# Fitting a minibinder to a YhcH/YjgK/YiaL family protein

How can a small helical protein grip a surface where oily side chains lie among charged ones? Covering a methionine or a phenylalanine releases water favorably, but covering a charge is costly unless a polar partner replaces the water it loses. Our target, a YhcH/YjgK/YiaL family protein from Eubacteriales, presents this mixture across its strands and loops.

The target sequence is: MIYDNFSNLSAYKGLSKGLDKVIEWAKTHKVEELPLGRTEIDGSRVFVNVMEADTRPEEGAHYEVHRKYIDLQMDLEGSEDILVSSCYTPDANGFDDAADIGFGDGPLGNRSRLGDGMFALFLAGESHMPTVSNGSCTHVKKAVFKILSNEYYDEV

The starting binder, 66 residues long, is: NGRFTPAEIERLFRYARRELRRHGLSEEDFEKFAQAFDDMLYSGSPDQDEEAFVALVERQIARLLQ

Predicted complex (target, then binder):
């Protein structure tokens, strides 16, 4: 997992093909100016969803995991905490291959505060719990970059 | 786009409950789906529109019927 300011994103050049596309895109685009909904950076390989959500308590919230896509999450308006865990027990609903997502339970892990240009990057297989309240905001606008892992990048 | 209204969420839950019942699935199965829907509302992976979430419901029903 990576936790840094989006202004430092170029420090991670060479980490993945898809992340390099985001780094190059960010030289000529401002993520805070994107409309709600999906914007494609490299077709289905690299895209960003801009969304709004109400913050929630960690009690009753669940971890999510992806198998193919890296997540890079940041808040454009407001602030949230996002949790990461190395332990993950899948729920009874199983994994949705079409959406590349599964949900489950795990212990409360490290918390990263989003807002003020901070991002959290989760590799495929790193379970994370988004949009947890930190007491400062009840509502956020956020960007979720979906970045196809190197293993799959040339297969699409 | 990018966020569901409370009315849209309620409509999607009603749709999911009706489809589960039509396939002979229990109220307990609906409660599992309701949890999954709440979780997906916080995810940035699926597009935040009604058509995408209807497709998610249909895939989950197909998995439960296997």
């Amino acid at each position: 997992m990576i936790y840094d300011n989006f202004s430092n994103l170029s420090a991670y050049k060479g980490l993945s093909k898809g992340l390099d596309k985001v780094i190059e895109w960010a030289k000529t685009h401002k993520v805070e100016e994107l409309p709600l909904g999906r914007t494609e950076i490299d077709g289905s390989r690299v895209f960003v969803n801009v969304m709004e959500a109400d913050t929630r308590p960690e009690e009753g919230a669940h971890y999510e995991v992806h198998r193919k896509y890296i997540d890079l999450q940041m808040d454009l308006e407001g602030s949230e905490d996002i949790l990461v865990s190395s332990c993950y027990t899948p729920d009874a609903n199983g994994f949705d291959d079409a959406a590349d997502i599964g949900f489950g339970d795990g212990p409360l892990g490290n918390r990263s505060r989003l807002g003020d240009g901070m991002f959290a990057l989760f590799l495929a297989g790193e379970s994370h719990m988004p949009t947890v309240s930190n007491g400062s905001c009840t509502h956020v606008k956020k960007a979720v970059f979906k970045i196809l892992s190197n293993e799959y990048y040339d297969e699409v | 786009n990018g966020r569901f209204t409370p009315a849209e969420i309620e409509r999607l839950f009603r749709y999911a409950r009706r489809e589960l019942r039509r396939h002979g699935l229990s109220e307990e199965d609906f409660e599992k789906f309701a949890q999954a829907f709440d979780d997906m509302l916080y995810s940035g992976s699926p597009d935040q529109d009604e058509e995408a979430f209807v497709a998610l419901v249909e895939r989950q029903i197909a998995r439960l019927l296997q």

All structures here are modelled, and whether a change strengthens, weakens or maintains binding is decided by calculation rather than measurement. Each trial alters the baseline, meaning the best design so far. Changes always refer to the binder, and target residues are identified as such.

## Helix 2 and the loop that follows

What happens when Y42V replaces a tyrosine in helix 2 with a small, branched side chain? The change is predicted to diminish binding greatly. Binder Y42 lies against target R56 and T131 and hydrogen-bonds to the backbone of target D54. Valine has neither the reach nor the hydroxyl, which may be why the variant cannot be placed reliably on the target.

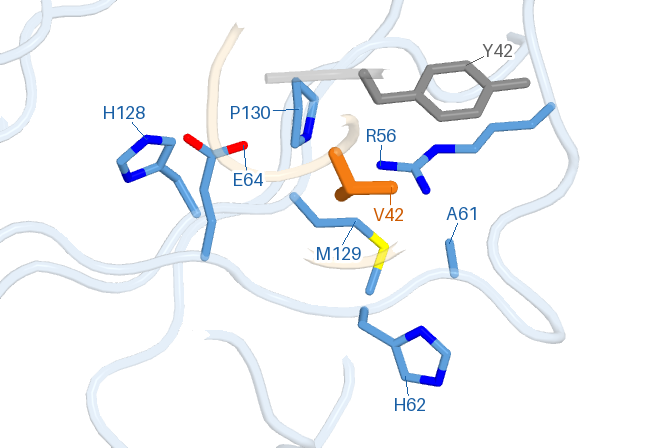
Y42V is overlaid on the baseline pose near target R56, H62 and P130, with the old side chain gray, the new one orange and target residues blue. Only one of the repeated predictions is pictured each time, with dashes for its possible hydrogen bonds; the discussion ignores those that don't recur across predictions.

How does valine fare in the following loop, as Q48V? The calculation strongly disfavors it. Binder Q48 only grazes target M51, yet the variant has no dependable bound arrangement. So slight a contact does not explain the loss; perhaps valine's branching restricts the loop's shape.

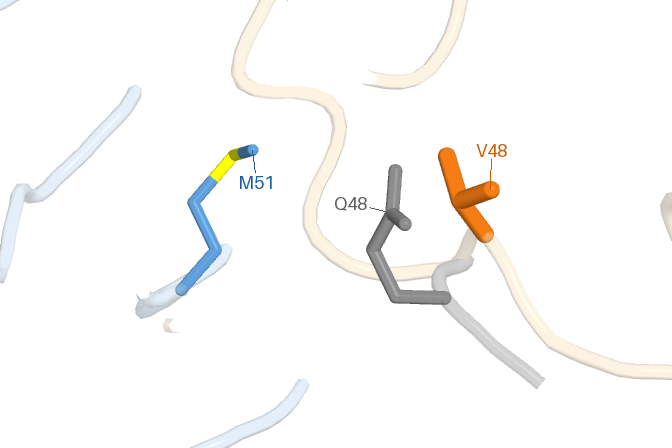
Q48V is overlaid on the baseline pose beside target M51.

What if helix 2 takes two arginines, through K32R and Y42R? Predicted binding diminishes sharply. In the baseline, binder K32 rests against target A92, and its backbone hydrogen-bonds to target N93. The variant's placement is uncertain. Losing the tyrosine ring is a plausible cause, given Y42V, but this trial cannot separate the changes.

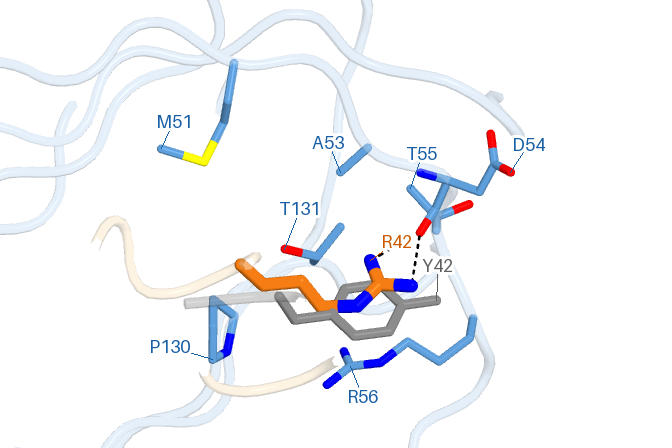
Y42R is shown with target D54, R56 and T131.

## The N-terminal loop

Does the binder's first residue suit a hydrophobic side chain, as in N1V? This change is disfavored by the calculation. Binder N1 merely brushes target L36, and the valine variant settles into no trustworthy position, so the contacts leave the result unexplained.

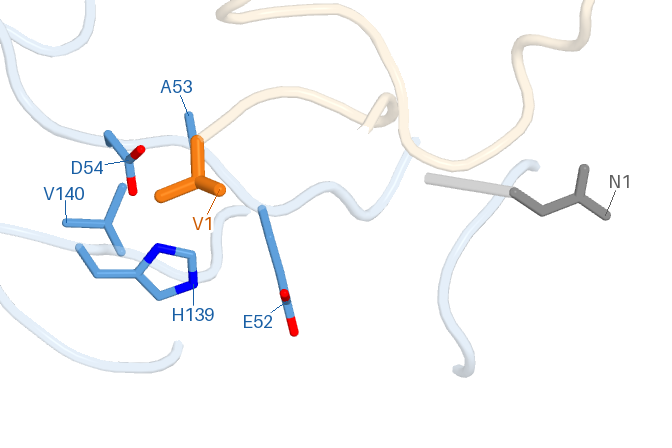
N1V is overlaid on the baseline pose near target E52, D54 and H139.

And if R3K exchanges one positive side chain for another? Predicted binding is essentially unchanged. Binder R3 leans on target E52 and forms a salt bridge with target D54, whereas lysine only skims target E52 and H139. The bridge apparently adds little, as is common where water competes for charges. The starting design remains the baseline.

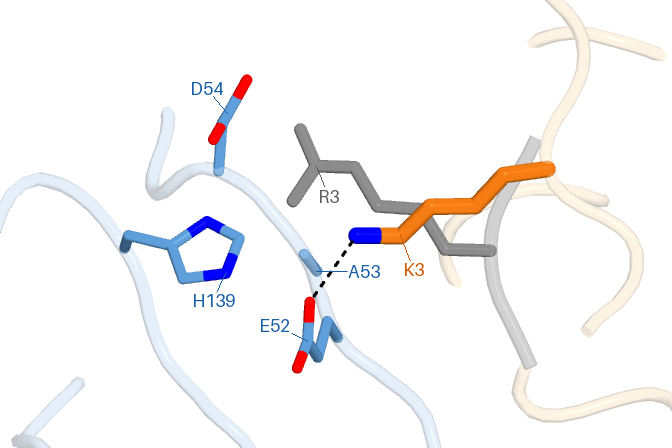
R3K is shown with target E52, D54 and H139.

## The loop after helix 2

What comes of replacing a loop proline, with P46I? The change is predicted to boost binding and enters the baseline. Proline makes only glancing contact with target N49, while isoleucine settles against target I101, a natural hydrophobic pairing. Among other shifts, binder D39 gains a salt bridge with target R56 and no longer sits near the like charge of target D91. The benefit may therefore come partly from a reseated helix.

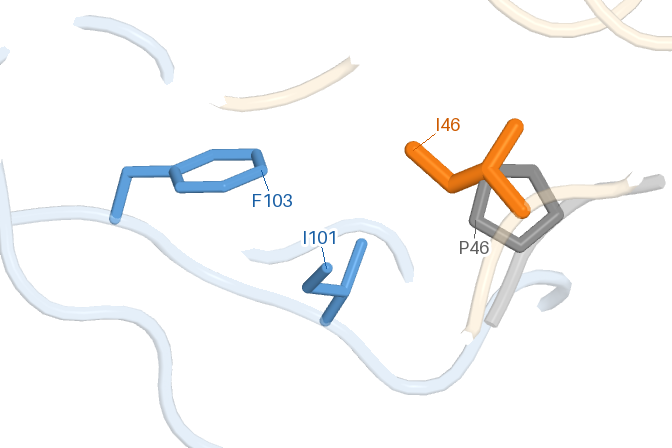
P46I is shown with target I101 and F103.

## The N-terminal loop and helix 2

Suppose R3Q makes position 3 neutral but keeps it polar: what then? The calculation strongly favors this change, and it is carried forward. Arginine's salt bridge to target D54 and hydrogen bond to target H139 disappear. Glutamine instead fits against target M51 and E52 and hydrogen-bonds to the latter's backbone. Together with the lysine result, this suggests that a well-placed amide matters more here than positive charge.

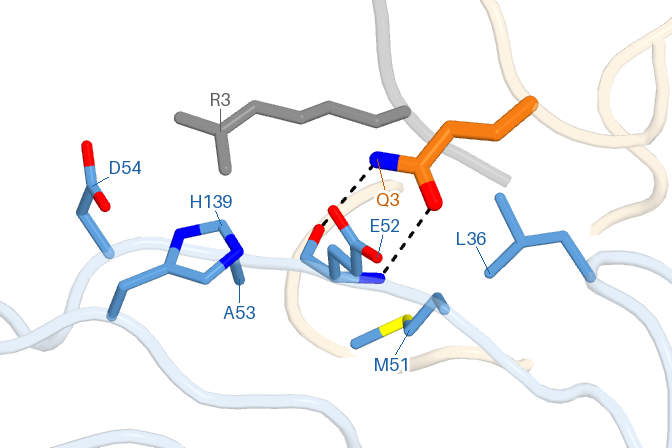
R3Q is shown with target M51, E52, D54 and H139.

What does K32R do alone? It leaves predicted binding about level, and the baseline keeps lysine. By now binder K32 has no steady partner, and arginine hardly reaches target N93. This tolerance points toward Y42R as the trouble in the earlier pair, although the baseline has since changed.

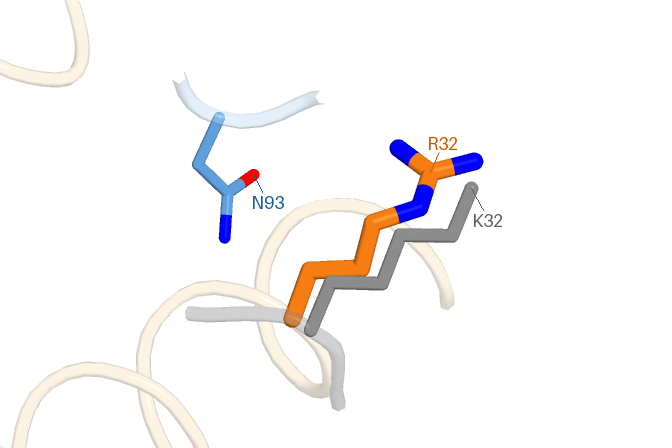
K32R is shown beside target N93.

How does the N-terminal loop respond when G2W swaps the smallest residue for the largest? Binding is predicted to diminish greatly. Tryptophan covers target L36 and G37, which glycine only brushes. Elsewhere, though some contacts form, binder D47 loses its salt bridge with target R38, and binder S45 fits less closely against target K146. The added bulk may shift the binder at the expense of that other loop.

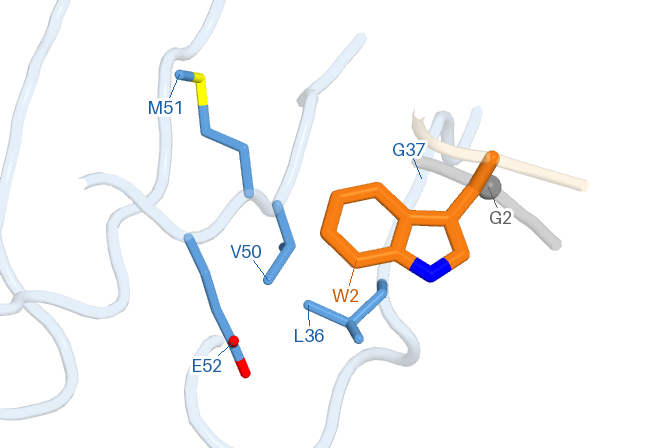
G2W is shown with target L36, G37 and M51.

Can a polar side chain of similar length serve in helix 2, as M40Q? The calculation strongly disfavors it. Binder M40 lies against the ring of target F103, and with glutamine no convincing complex emerges. An amide pays more than methionine to leave water, and an aromatic surface probably offers too little in return.

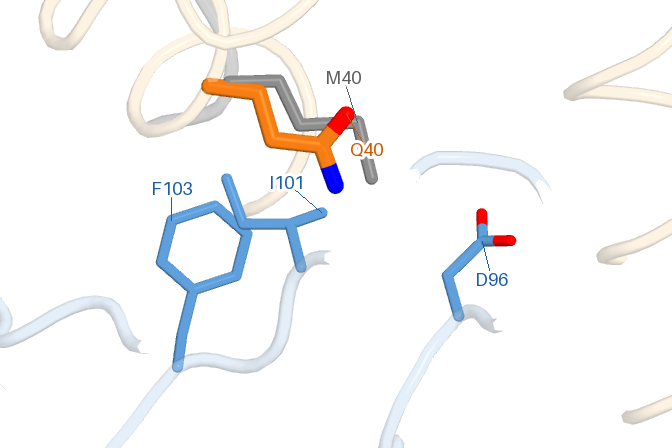
M40Q is overlaid on the baseline pose near target D96, I101 and F103.

What about changing both loops, with Q3Y and D49T? The pair is predicted to diminish binding substantially. Tyrosine meets target L36 but gives up glutamine's contacts with target M51 and E52, including the backbone hydrogen bond. Binder position 49 has no lasting target contact before or after. The lost glutamine is the likelier cause, though threonine could also alter its own loop.

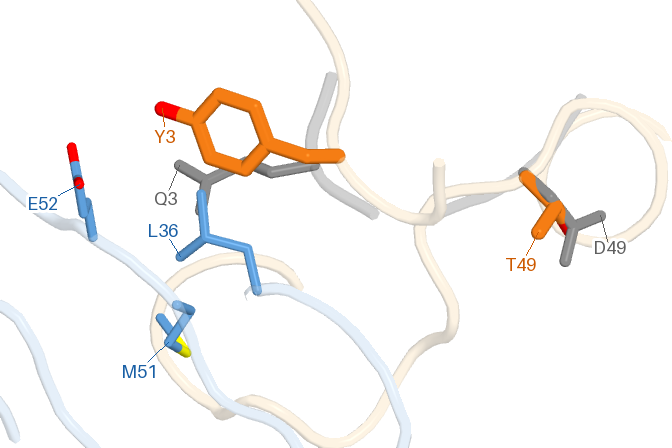
Q3Y and D49T are shown with target L36, M51 and E52.

## Helix 3

Is lysine equivalent to arginine in helix 3, as R59K? The calculation disfavors the exchange. Both form a salt bridge with target D96, but only arginine also rests on target A98, and binder S45 again loses its close fit to target K146. Charge alone seems insufficient, and arginine's longer, flat-ended shape may supply the rest.

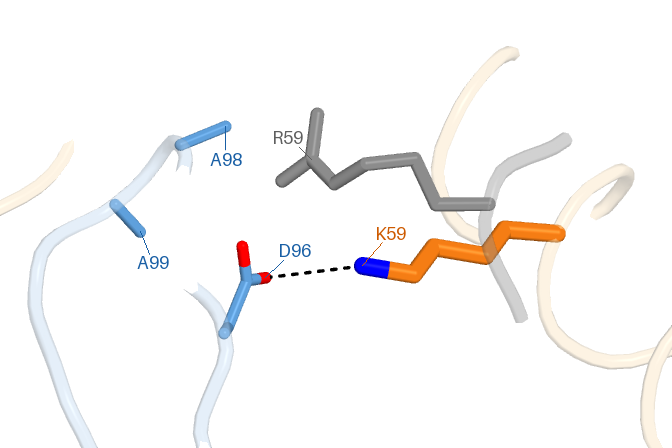
R59K is shown with target D96, A98 and A99.

Where does R59W, combined with G2T, leave us? Predicted binding is greatly diminished. Tryptophan only grazes target D96, losing the salt bridge and the contact with target A98. Threonine reaches target L36, while binder Q3 slips off target M51. Either change could be responsible, since both positions have already been sensitive to substitution.

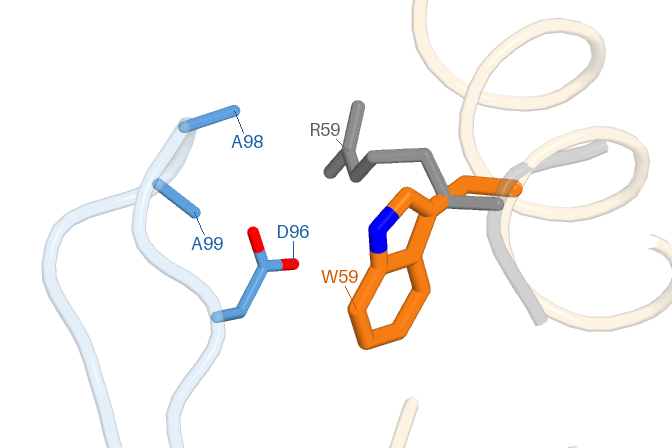
R59W is shown with target D96, A98 and A99.

## The end of helix 2

What if G44L and S45L put two leucines just beyond the helix? This pair is strongly disfavored by the calculation. In the baseline, the backbone of binder G44 hydrogen-bonds to target N49, and binder S45 to target K146. No reliable placement is found for the variant. Leucine lacks serine's hydroxyl and cannot adopt all of glycine's backbone angles, so either change might disrupt the turn.

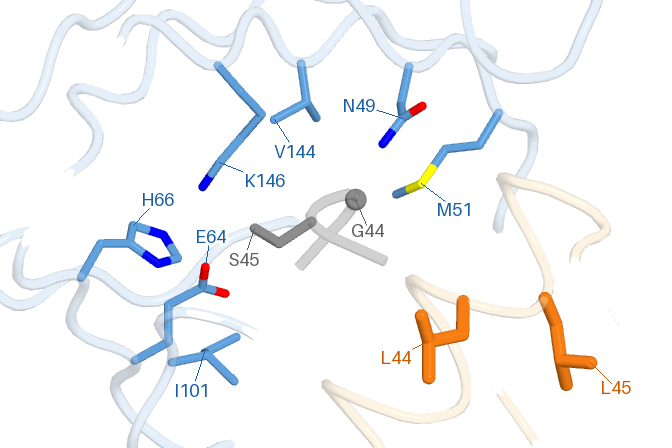
G44L and S45L are overlaid on the baseline pose near target N49, V144 and K146.

How does a larger, aromatic residue fare in the helix, as L41Y? It is predicted to diminish binding. Leucine scarcely meets target M51, whereas tyrosine lies across target M51 and A53 and hydrogen-bonds to the backbone of target E52. These added contacts do not explain the result, and they warn us against judging a design by contacts alone.

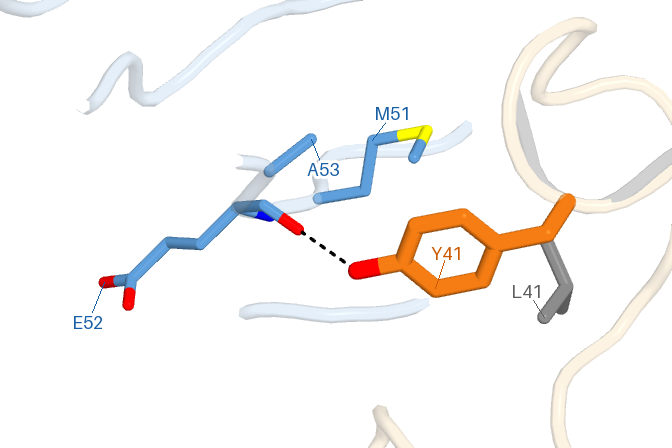
L41Y is shown with target M51, E52 and A53.

What follows when S43D brings a negative charge to the helix end? The calculation disfavors it heavily. Serine sits lightly among target E64, D71, Q73, I101 and V144. Aspartate gains a salt bridge with target K146 and hydrogen bonds to target H66, Q73 and H128, but it also approaches the target's acidic E64 and D71. Meanwhile, binder D39 and S45 lose their hydrogen bonds to target H62 and K146, respectively. Repulsion and displaced partners probably outweigh the new bonds.

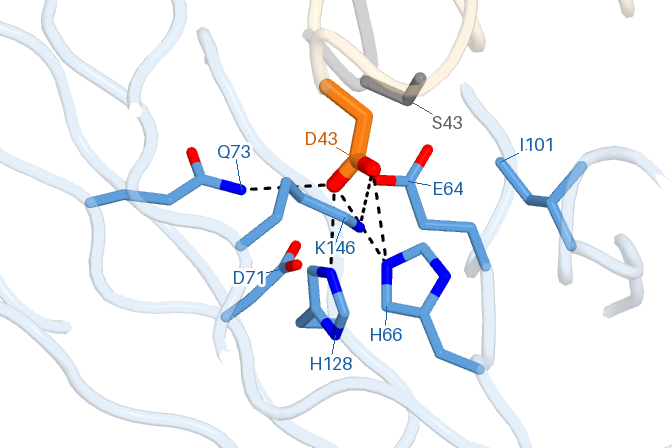
S43D is shown with target E64, H66, D71, Q73, H128 and K146.

## Helix 1 and the middle of helix 2

What do F13L in helix 1 and A36R in helix 2 do together? They are predicted to boost binding, and both are kept. Binder position 13 makes no steady target contact in either form. Alanine only just reaches target N93 and F103, while arginine extends along both, forms a salt bridge with target D91 and hydrogen-bonds to the backbone of target G94. Its hydrocarbon stem and charged tip seem well matched to this mixed patch, but F13L might contribute from within the binder, so neither earns sole credit.

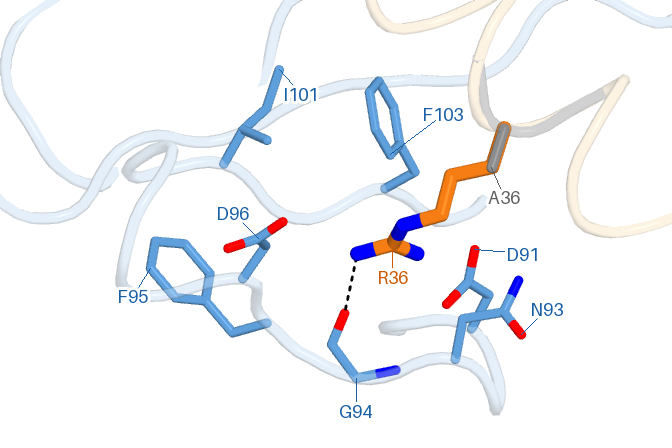
A36R is shown with target D91, N93, G94 and F103.

## The whole interface

The best design overall carries R3Q, F13L, A36R and P46I. The calculation favors it strongly over the start, and its interface is modelled with confidence.

Its sequence is: NGQFTPAEIERLLRYARRELRRHGLSEEDFEKFAQRFDDMLYSGSIDQDEEAFVALVERQIARLLQ

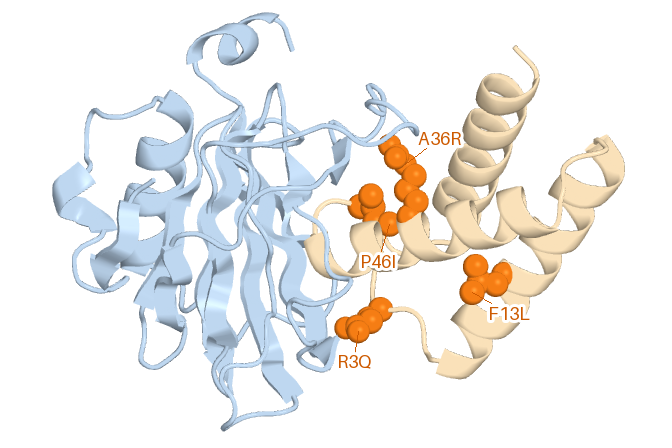
The final complex is shown with the target pale blue, the binder pale orange and the side chains that differ from the start as orange spheres.

So what does this target want? Along binder helix 2, the predictions favor a hydrophobic methionine at 40 against target I101 and F103, and a tyrosine at 42 reaching the backbone of target D54. Arginine at 36, tested only alongside L13, pairs with target D91. In helix 3, arginine at 59 offers both charge and shape to target D96 and A98. Binder D39 and D47 pair with target R56 and R38, respectively, though neither is varied here.

In the binder's loops, the predictions favor glutamine at 3 for the backbone of target E52, and isoleucine over proline at 46, although that residue is not among the final model's main contacts. They also favor keeping N1 and Q48 polar, and keeping G2 and the G44–S45 turn small. They argue against an acid at 43 beside the target's carboxylates, an amide at 40, and aromatic bulk at 2 or 41, even where that bulk makes new contacts.